Reshaping a nanobody against NapD

We start with a nanobody that lies across the beta strands of NapD, the bacterial chaperone of periplasmic nitrate reductase. All the structures and outcomes here are predictions from a structural model, plausible but untested by experiment.

The target is: MIIASGHIELNTEDDMNRVLEELKRRNVEVPFYSSGKILYVVEGESERQVKIVIEKLREIEGVREVFLSYYSLDGADKGEDFEI

The starting nanobody is: QVQLVESGGGSAQPGGSLRLSCAVSGSSLIYFYMGWFRQAPGKQRELVARIRVSLDKPNYADSVKGRFTISRDNGWNTVYLQSNSLKPEDSAVYYCNVKVIGFDSGRFYNYWGQGTQVTVSS

The two are predicted to dock like this:
């Protein structure tokens, strides 16, 4: 199980609800959002699957930028941070 | 900054129970996981149980499934580990752990308590 996290910057704050709905449809976890920024967490069975999901987040209407900040194996997590 | 204070450790007989508590305090942070790890002498630290906070979903190591129960209060100020049917192999220092996600970046940070000893006699 692979976990990756980062944030999304929106074109405008008005896009918030639409982008949140689309993230929900894609089963993307959103721990927090505010002020045109959305935190996201993506998990999957492989690194490839997770990276594809993240790359496709840019395709959502209203998304300006997608940043990846964390990447780890959830099943192997011993409480250590691993930064990208 | 987050501060974690464990309590409830001690000695138990095989088959006994202990309830561990972790008081969590700090500035406004976005919590991703709250839970417990343990480390016995000569062994690597291992996950015992944790809650995926945004989902309120517990997860357990196979070695404790059905015996241990993780829970929390409504405000996420305290996380508990009810440890039942204790075995000598459960003897370890138990550490409270909180993994937070930074709002600015979405990056994860870990915070640890000081640890509390659990000893199960044979």
């Amino acid at each position: 199980m692979i976990i990756a996290s980062g944030h999304i910057e929106l074109n405008t704050e008005d896009d918030m609800n639409r982008v949140l709905e689309e993230l929900k449809r894609r089963n993307v976890e959103v721990p927090f959002y505010s002020s045109g920024k959305i935190l996201y967490v993506v998990e999957g069975e492989s690194e490839r699957q997770v990276k594809i999901v993240i790359e496709k987040l840019r395709e959502i209407e209203g998304v300006r930028e997608v940043f990846l900040s964390y990447y780890s194996l959830d099943g192997a997590d011993k409480g250590e941070d691993f930064e990208i | 900054q987050v501060q974690l204070v464990e309590s409830g450790g001690g000695s138990a007989q095989p088959g006994g129970s202990l309830r561990l508590s972790c008081a969590v305090s700090g500035s406004s942070l976005i919590y991703f996981y709250m839970g417990w790890f343990r480390q016995a002498p000569g062994k690597q630290r291992e996950l015992v149980a944790r809650i995926r906070v945004s989902l309120d979903k517990p997860n357990y190591a196979d070695s404790v499934k059905g015996r241990f129960t993780i829970s929390r209060d409504n405000g996420w100020n305290t996380v508990y580990l009810q440890s039942n049917s204790l075995k000598p192999e459960d003897s370890a220092v138990y550490y409270c752990n909180v993994k937070v996600i930074g709002f600015d970046s979405g990056r994860f940070y870990n915070y640890w308590g000081q640890g509390t000893q659990v000893t199960v006699s044979s």

Numbering runs sequentially along each chain and follows no antibody scheme. The binder's CDR1 rests on target Pro31, Phe32 and Val41, while CDR2 meets the acidic Glu29, Glu43 and Asp77. CDR3 lays hydrophobic side chains on the strands and, along with the framework, reaches NapD's C-terminal tail. Each design is made from the best so far, the incumbent, and compared with it.

We begin with R50K, at a CDR2 arginine that forms a salt bridge with target Asp77. The design scores level with the incumbent, which stays. Lysine keeps the bridge, so either positive side chain seems to serve.

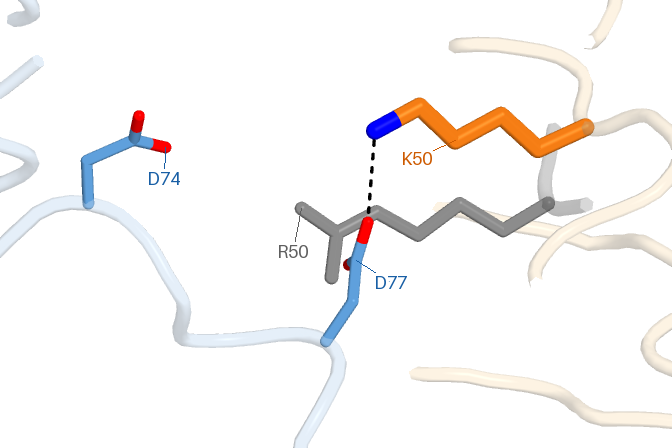
R50K beside target Asp74 and Asp77, with the old side chain gray, the new one orange and target residues blue. Each close-up shows one of several predicted models, with close polar atoms joined by dashes; the text goes by what most predictions agree on, which may be fewer bonds.

R50Y puts an aromatic ring in place of that same bridge partner. The modelled interaction is about as strong as before. Tyrosine only grazes target Asp74, which suggests that the bridge is dispensable.

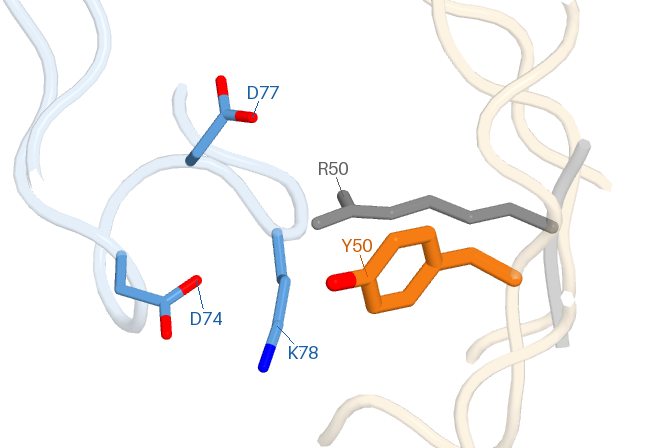
R50Y with target Asp74, Asp77 and Lys78.

In CDR1, Y33R replaces a tyrosine that brushes target Ile3 and Asp77. By the model, binding is about equally likely. The arginine forms salt bridges with target Asp74 and Asp77, but other tail contacts slip, perhaps cancelling any gain.

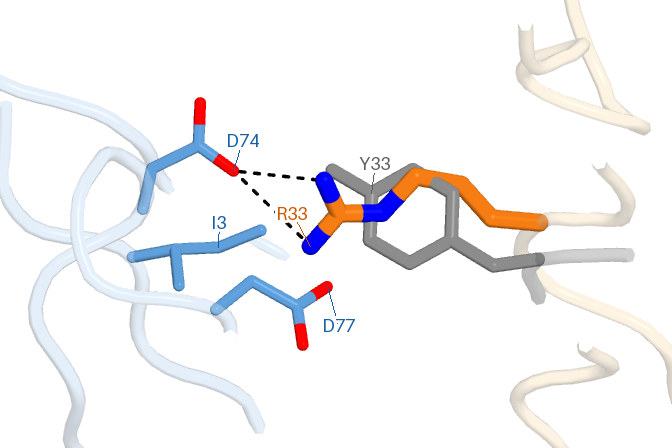
Y33R with target Ile3, Asp74 and Asp77.

N110W changes a CDR3 asparagine that lies against target Gly79 and Asp81 and hydrogen-bonds to both. This scores alongside the incumbent. Tryptophan gives up those bonds and leans on target Tyr70 and Glu80, apparently an even trade.

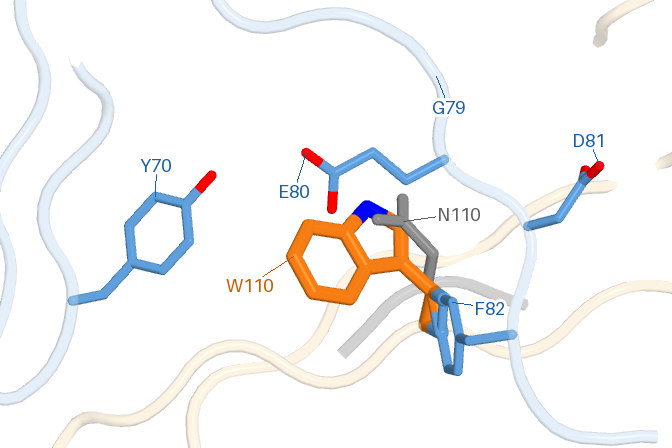
N110W with target Tyr70 and Gly79 through Phe82.

Now take I101P, where the CDR3 isoleucine sits against target Pro31 and Leu39. The modelled interaction gets weaker, and the binder cannot be placed reliably. We have no new contacts to read, but proline may both constrain the loop and cover this hydrophobic patch poorly.

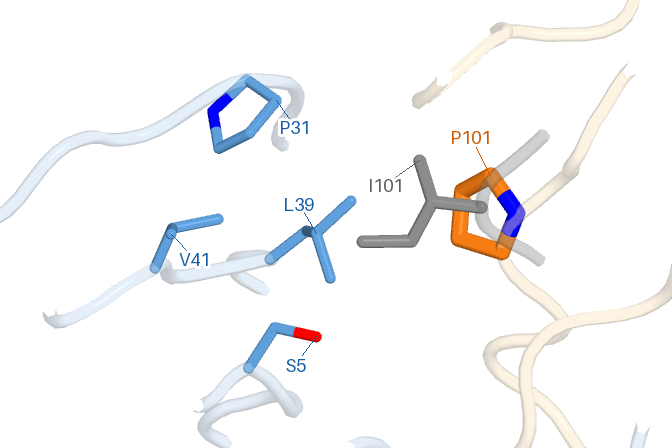
I101P with target Ser5, Pro31, Leu39 and Val41.

F32M, S54G and I101V come together. The binder's Phe32 touches target Val41, its Ser54 hydrogen-bonds to target Glu29, and its Ile101 covers the patch we just met. This design scores below the incumbent. Its position on NapD is uncertain, and although lost packing or a lost hydrogen bond could be responsible, we cannot single out one change.

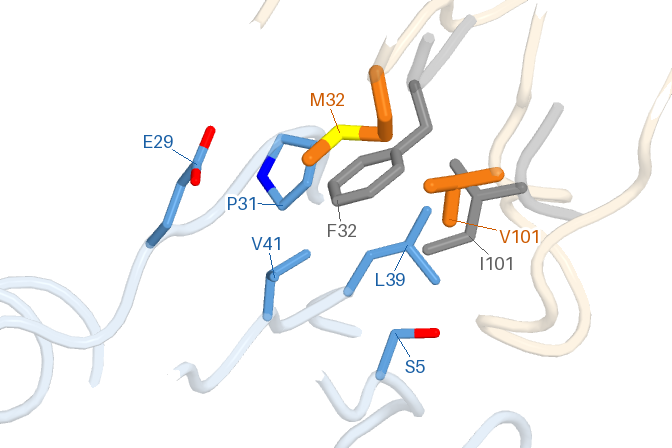
I101V and F32M with target Ser5, Glu29, Pro31, Leu39 and Val41.

Another design combines R50H, F103V and N110R. The binder's Arg50 and Asn110 hold the tail, while its Phe103 nestles among target Phe32, Ser34, Lys37 and Leu39. The modelled interaction hardly changes, so the starting design remains the incumbent. Histidine rests on target Asp77, arginine rests on target Gly79, and valine just reaches target Lys37 and Leu39. The contacts do not explain why losing so much packing costs so little.

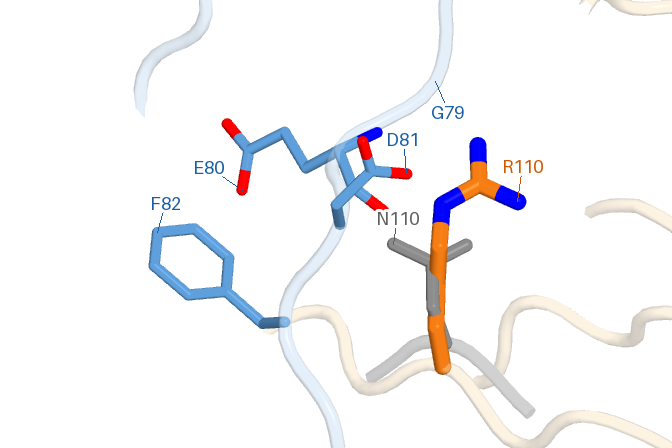
N110R with target Gly79, Glu80, Asp81 and Phe82.

N110D puts an acid in place of the asparagine bonded to target Gly79 and Asp81. By the model, this design is more likely to bind, and it becomes the incumbent. Yet aspartate only skims target Asp81, and the binder's Trp112 leaves target Gly79. The contacts offer no explanation for the gain, though the original bonds to the tail look unnecessary.

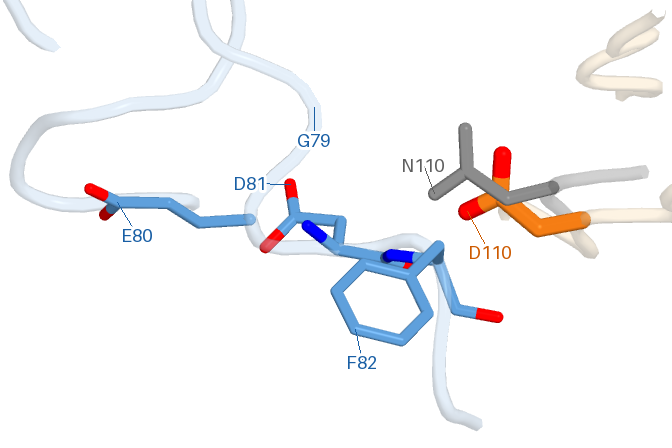
N110D with target Gly79, Glu80, Asp81 and Phe82.

With N110D carried forward, S105T alters a CDR3 serine that has a backbone hydrogen bond with target Ser69. It scores about the same and is set aside. The bond survives, as we might expect when only the side chain changes.

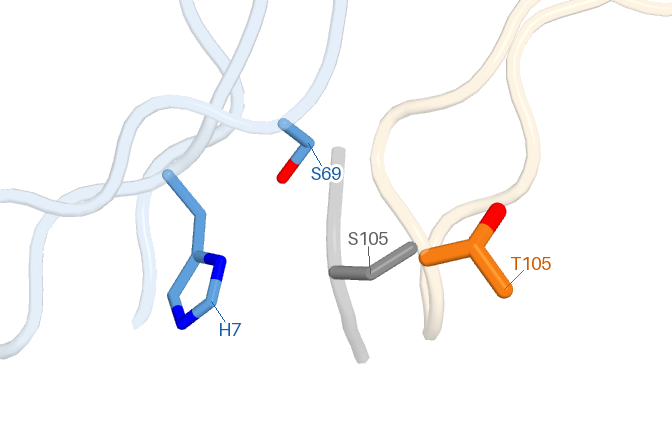
S105T with target His7 and Ser69.

Next come R50V, S54D and F103H together. In the incumbent, the arginine bonds to target Ala76 and Asp77, the serine bonds to target Glu29, and the phenylalanine fills the site around target Leu39. The modelled interaction gets much weaker, and no dependable pose emerges. Aspartate may be repelled by target Glu29, and histidine may be too polar for its site, but neither is tested alone.

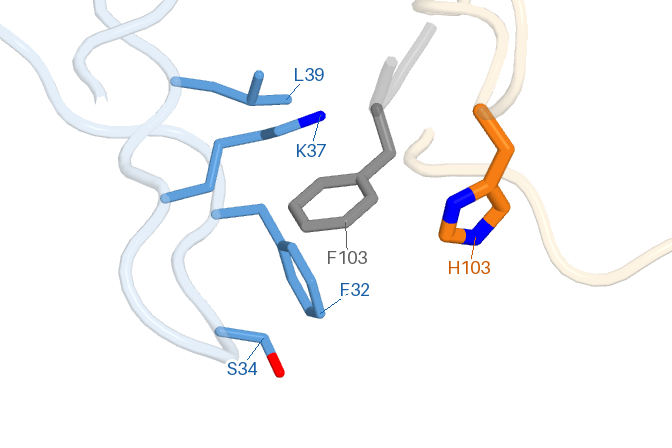
F103H laid onto the earlier design's pose, with target Phe32, Ser34, Lys37 and Leu39.

F32H changes the CDR1 ring that rests on target Val41. The model makes this design less likely to bind. Histidine still touches that valine, but the binder's Ile101 loses target Leu39, and its Phe103 loses target Ser34 and Lys37. A polar ring may suit the valine poorly. R50Y shed the same contacts harmlessly, so those losses are not a sufficient explanation.

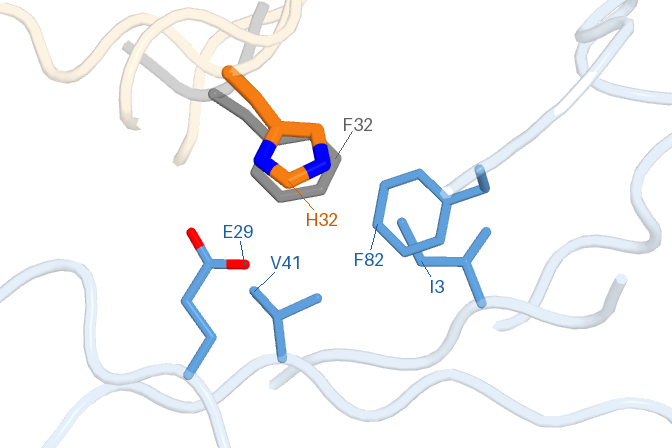
F32H with target Ile3, Glu29, Val41 and Phe82.

S105N returns to the serine with the backbone bond to target Ser69. The result is roughly a tie, and the incumbent stays. Asparagine preserves the bond while some neighboring CDR3 packing loosens, so this side chain seems to matter little.

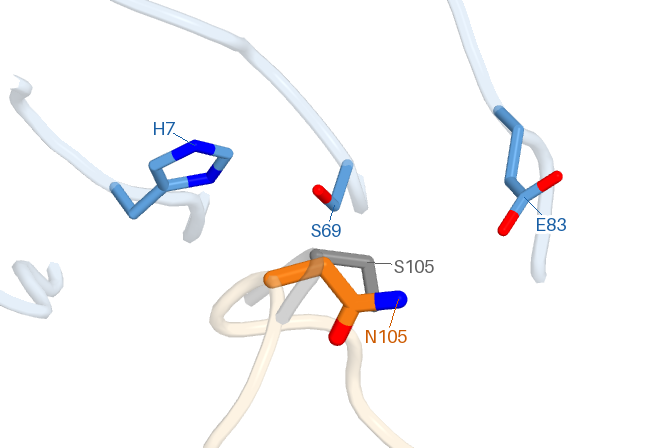
S105N with target His7, Ser69 and Glu83.

G106A adds a methyl group to a CDR3 glycine whose backbone hydrogen-bonds to target Ser5. This design scores far above the incumbent and replaces it. Alanine keeps the bond and fits against target Ser5 and Gly6, and the binder's Phe103 gains a backbone hydrogen bond with target His7. Meanwhile its Ser105 loses the bond to target Ser69, and its Phe108 eases off target Ser5. The methyl probably fills a small gap and steadies the loop along the strand, since alanine is less flexible than glycine.

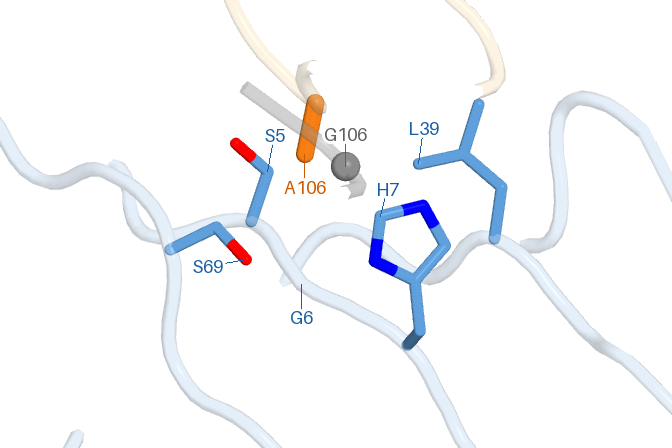
G106A with target Ser5, Gly6, His7, Leu39 and Ser69.

On this background we see S105T again, with the serine now only brushing target His7 and Ser69. The modelled interaction holds steady, and the change is not kept. Threonine makes the same faint contacts, which fits a tolerant position.

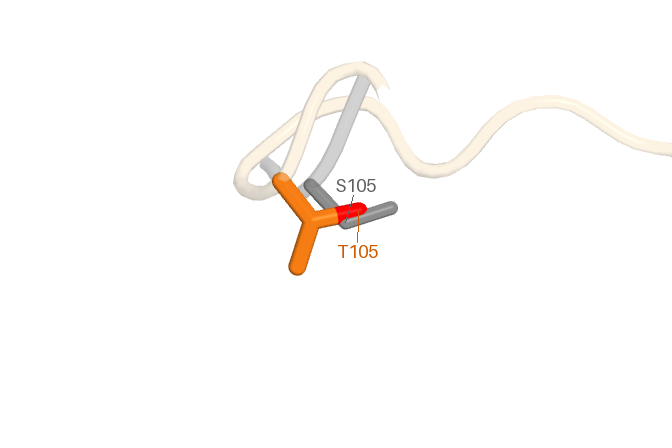
S105T, with no target residue near enough to be drawn.

R52G, G102S and S105T are then combined. The CDR2 arginine forms salt bridges with target Glu29 and Glu43, the glycine grazes target Leu39, and the serine lightly meets target His7 and Ser69. The modelled interaction gets stronger, and all three changes enter the incumbent. The new residues scarcely touch NapD, but the pose shifts. The binder's Tyr33 now lies on target Ile3 and hydrogen-bonds to target Glu43, its Phe32 reaches target Pro31, and its Asp104 loses a salt bridge with target Lys37. Removing the long arginine may let CDR1 settle closer, though the credit belongs to the set.

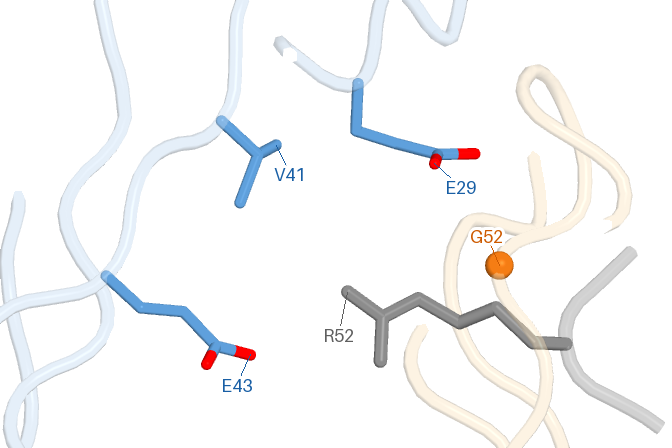
R52G with target Glu29, Val41 and Glu43.

D104S, R107K and F108L all fall in CDR3. The aspartate skims target His7, the arginine rests on target Tyr70, and the phenylalanine spans target Ile3, Ser5, Tyr70, Tyr71 and Ser72. By the model, this design is much less likely to bind. Serine grazes target Lys37 and lysine keeps target Tyr70, but leucine holds only target Ile3 and Ser5. The binder's Phe103 also loses target His7 and Ser34. Losing the ring that spans the strands is a plausible cause, though it is not isolated.

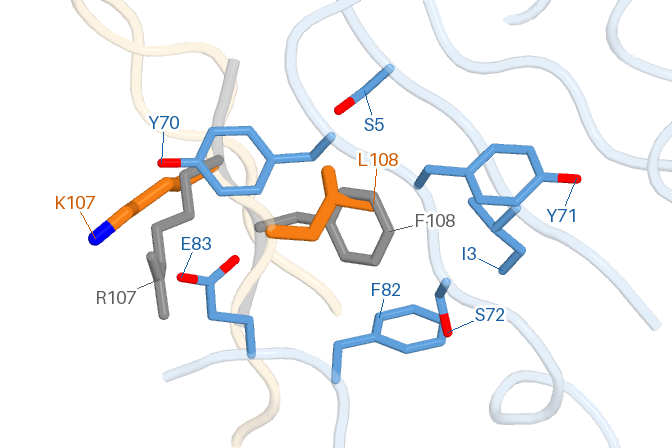
F108L and R107K with target residues including Ile3, Ser5 and Tyr70 through Ser72.

Now consider L55S, K57E and F108Y. In CDR2, the leucine lies against target Lys24, Asn27, Val28 and Glu29, and the lysine hydrogen-bonds to target Asn27. The phenylalanine spans the strands as before. The design scores far below the incumbent. Serine retains a backbone bond to target Glu29 but none of the packing, and glutamate finds no lasting partner. Tyrosine adds hydrogen bonds to the backbone of target Ile3 and Ser72, while the binder's Phe103 comes away from target His7. The new bonds apparently cannot offset the losses, but we cannot apportion the blame.

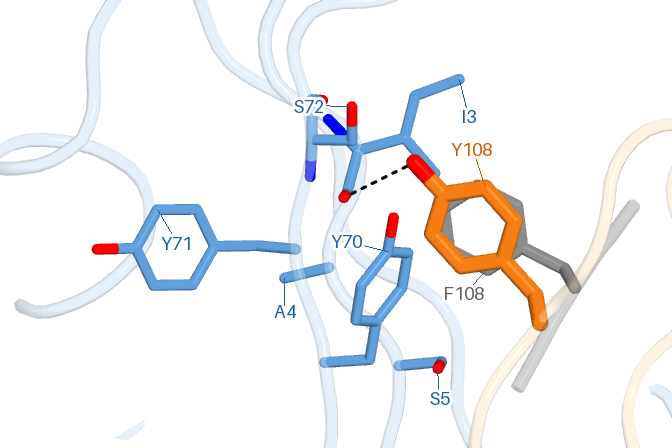
F108Y with target Ile3 through Ser5 and Tyr70 through Ser72.

The best design overall therefore carries R52G, G102S, S105T, G106A and N110D. By the model, it is far more likely to bind than the start, and its interface is predicted with confidence.

Its sequence is: QVQLVESGGGSAQPGGSLRLSCAVSGSSLIYFYMGWFRQAPGKQRELVARIGVSLDKPNYADSVKGRFTISRDNGWNTVYLQSNSLKPEDSAVYYCNVKVISFDTARFYDYWGQGTQVTVSS

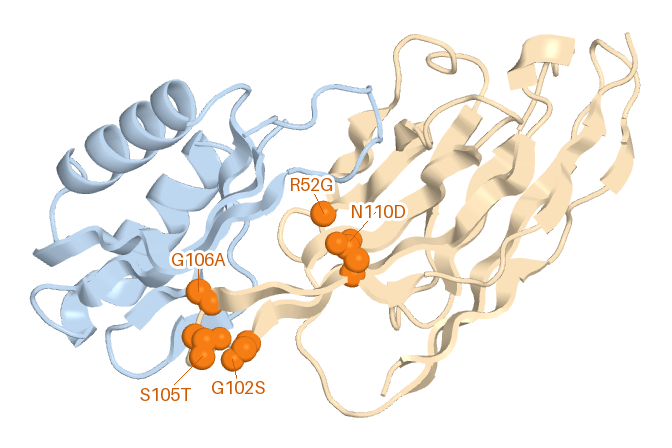
The whole final complex, with NapD pale blue, the nanobody pale orange and the side chains that differ from the start as orange spheres.

So what does NapD want from a binder? The predictions favor a CDR3 fitted closely to the target strand from Ile3 to His7, with backbone hydrogen bonds from binder positions 103 and 106. Alanine in place of glycine at 106 is the clearest single gain. Around it they favor hydrophobic cover: the binder's Phe32 and Ile101 over target Pro31, Leu39 and Val41, and its Phe108 reaching from target Ile3 to Tyr70. The binder's Phe103 packs broadly too, although valine is tolerated in one combination.

At the edge, the favored design has its Tyr33 bonded to target Glu43, a neutral Ser54 and a bulky Leu55 against target Glu29, and its Lys57 bonded to target Asn27. It also has glycine at 52, though support for these CDR2 choices comes only from combined changes. Binder positions 50 and 105 are permissive, aspartate is preferred at 110, and extra salt bridges to the tail bring no predicted benefit. The predictions argue against proline at 101 and histidine at 32 and, more tentatively, against acids at 54 or 57 and smaller side chains at 55 or 108.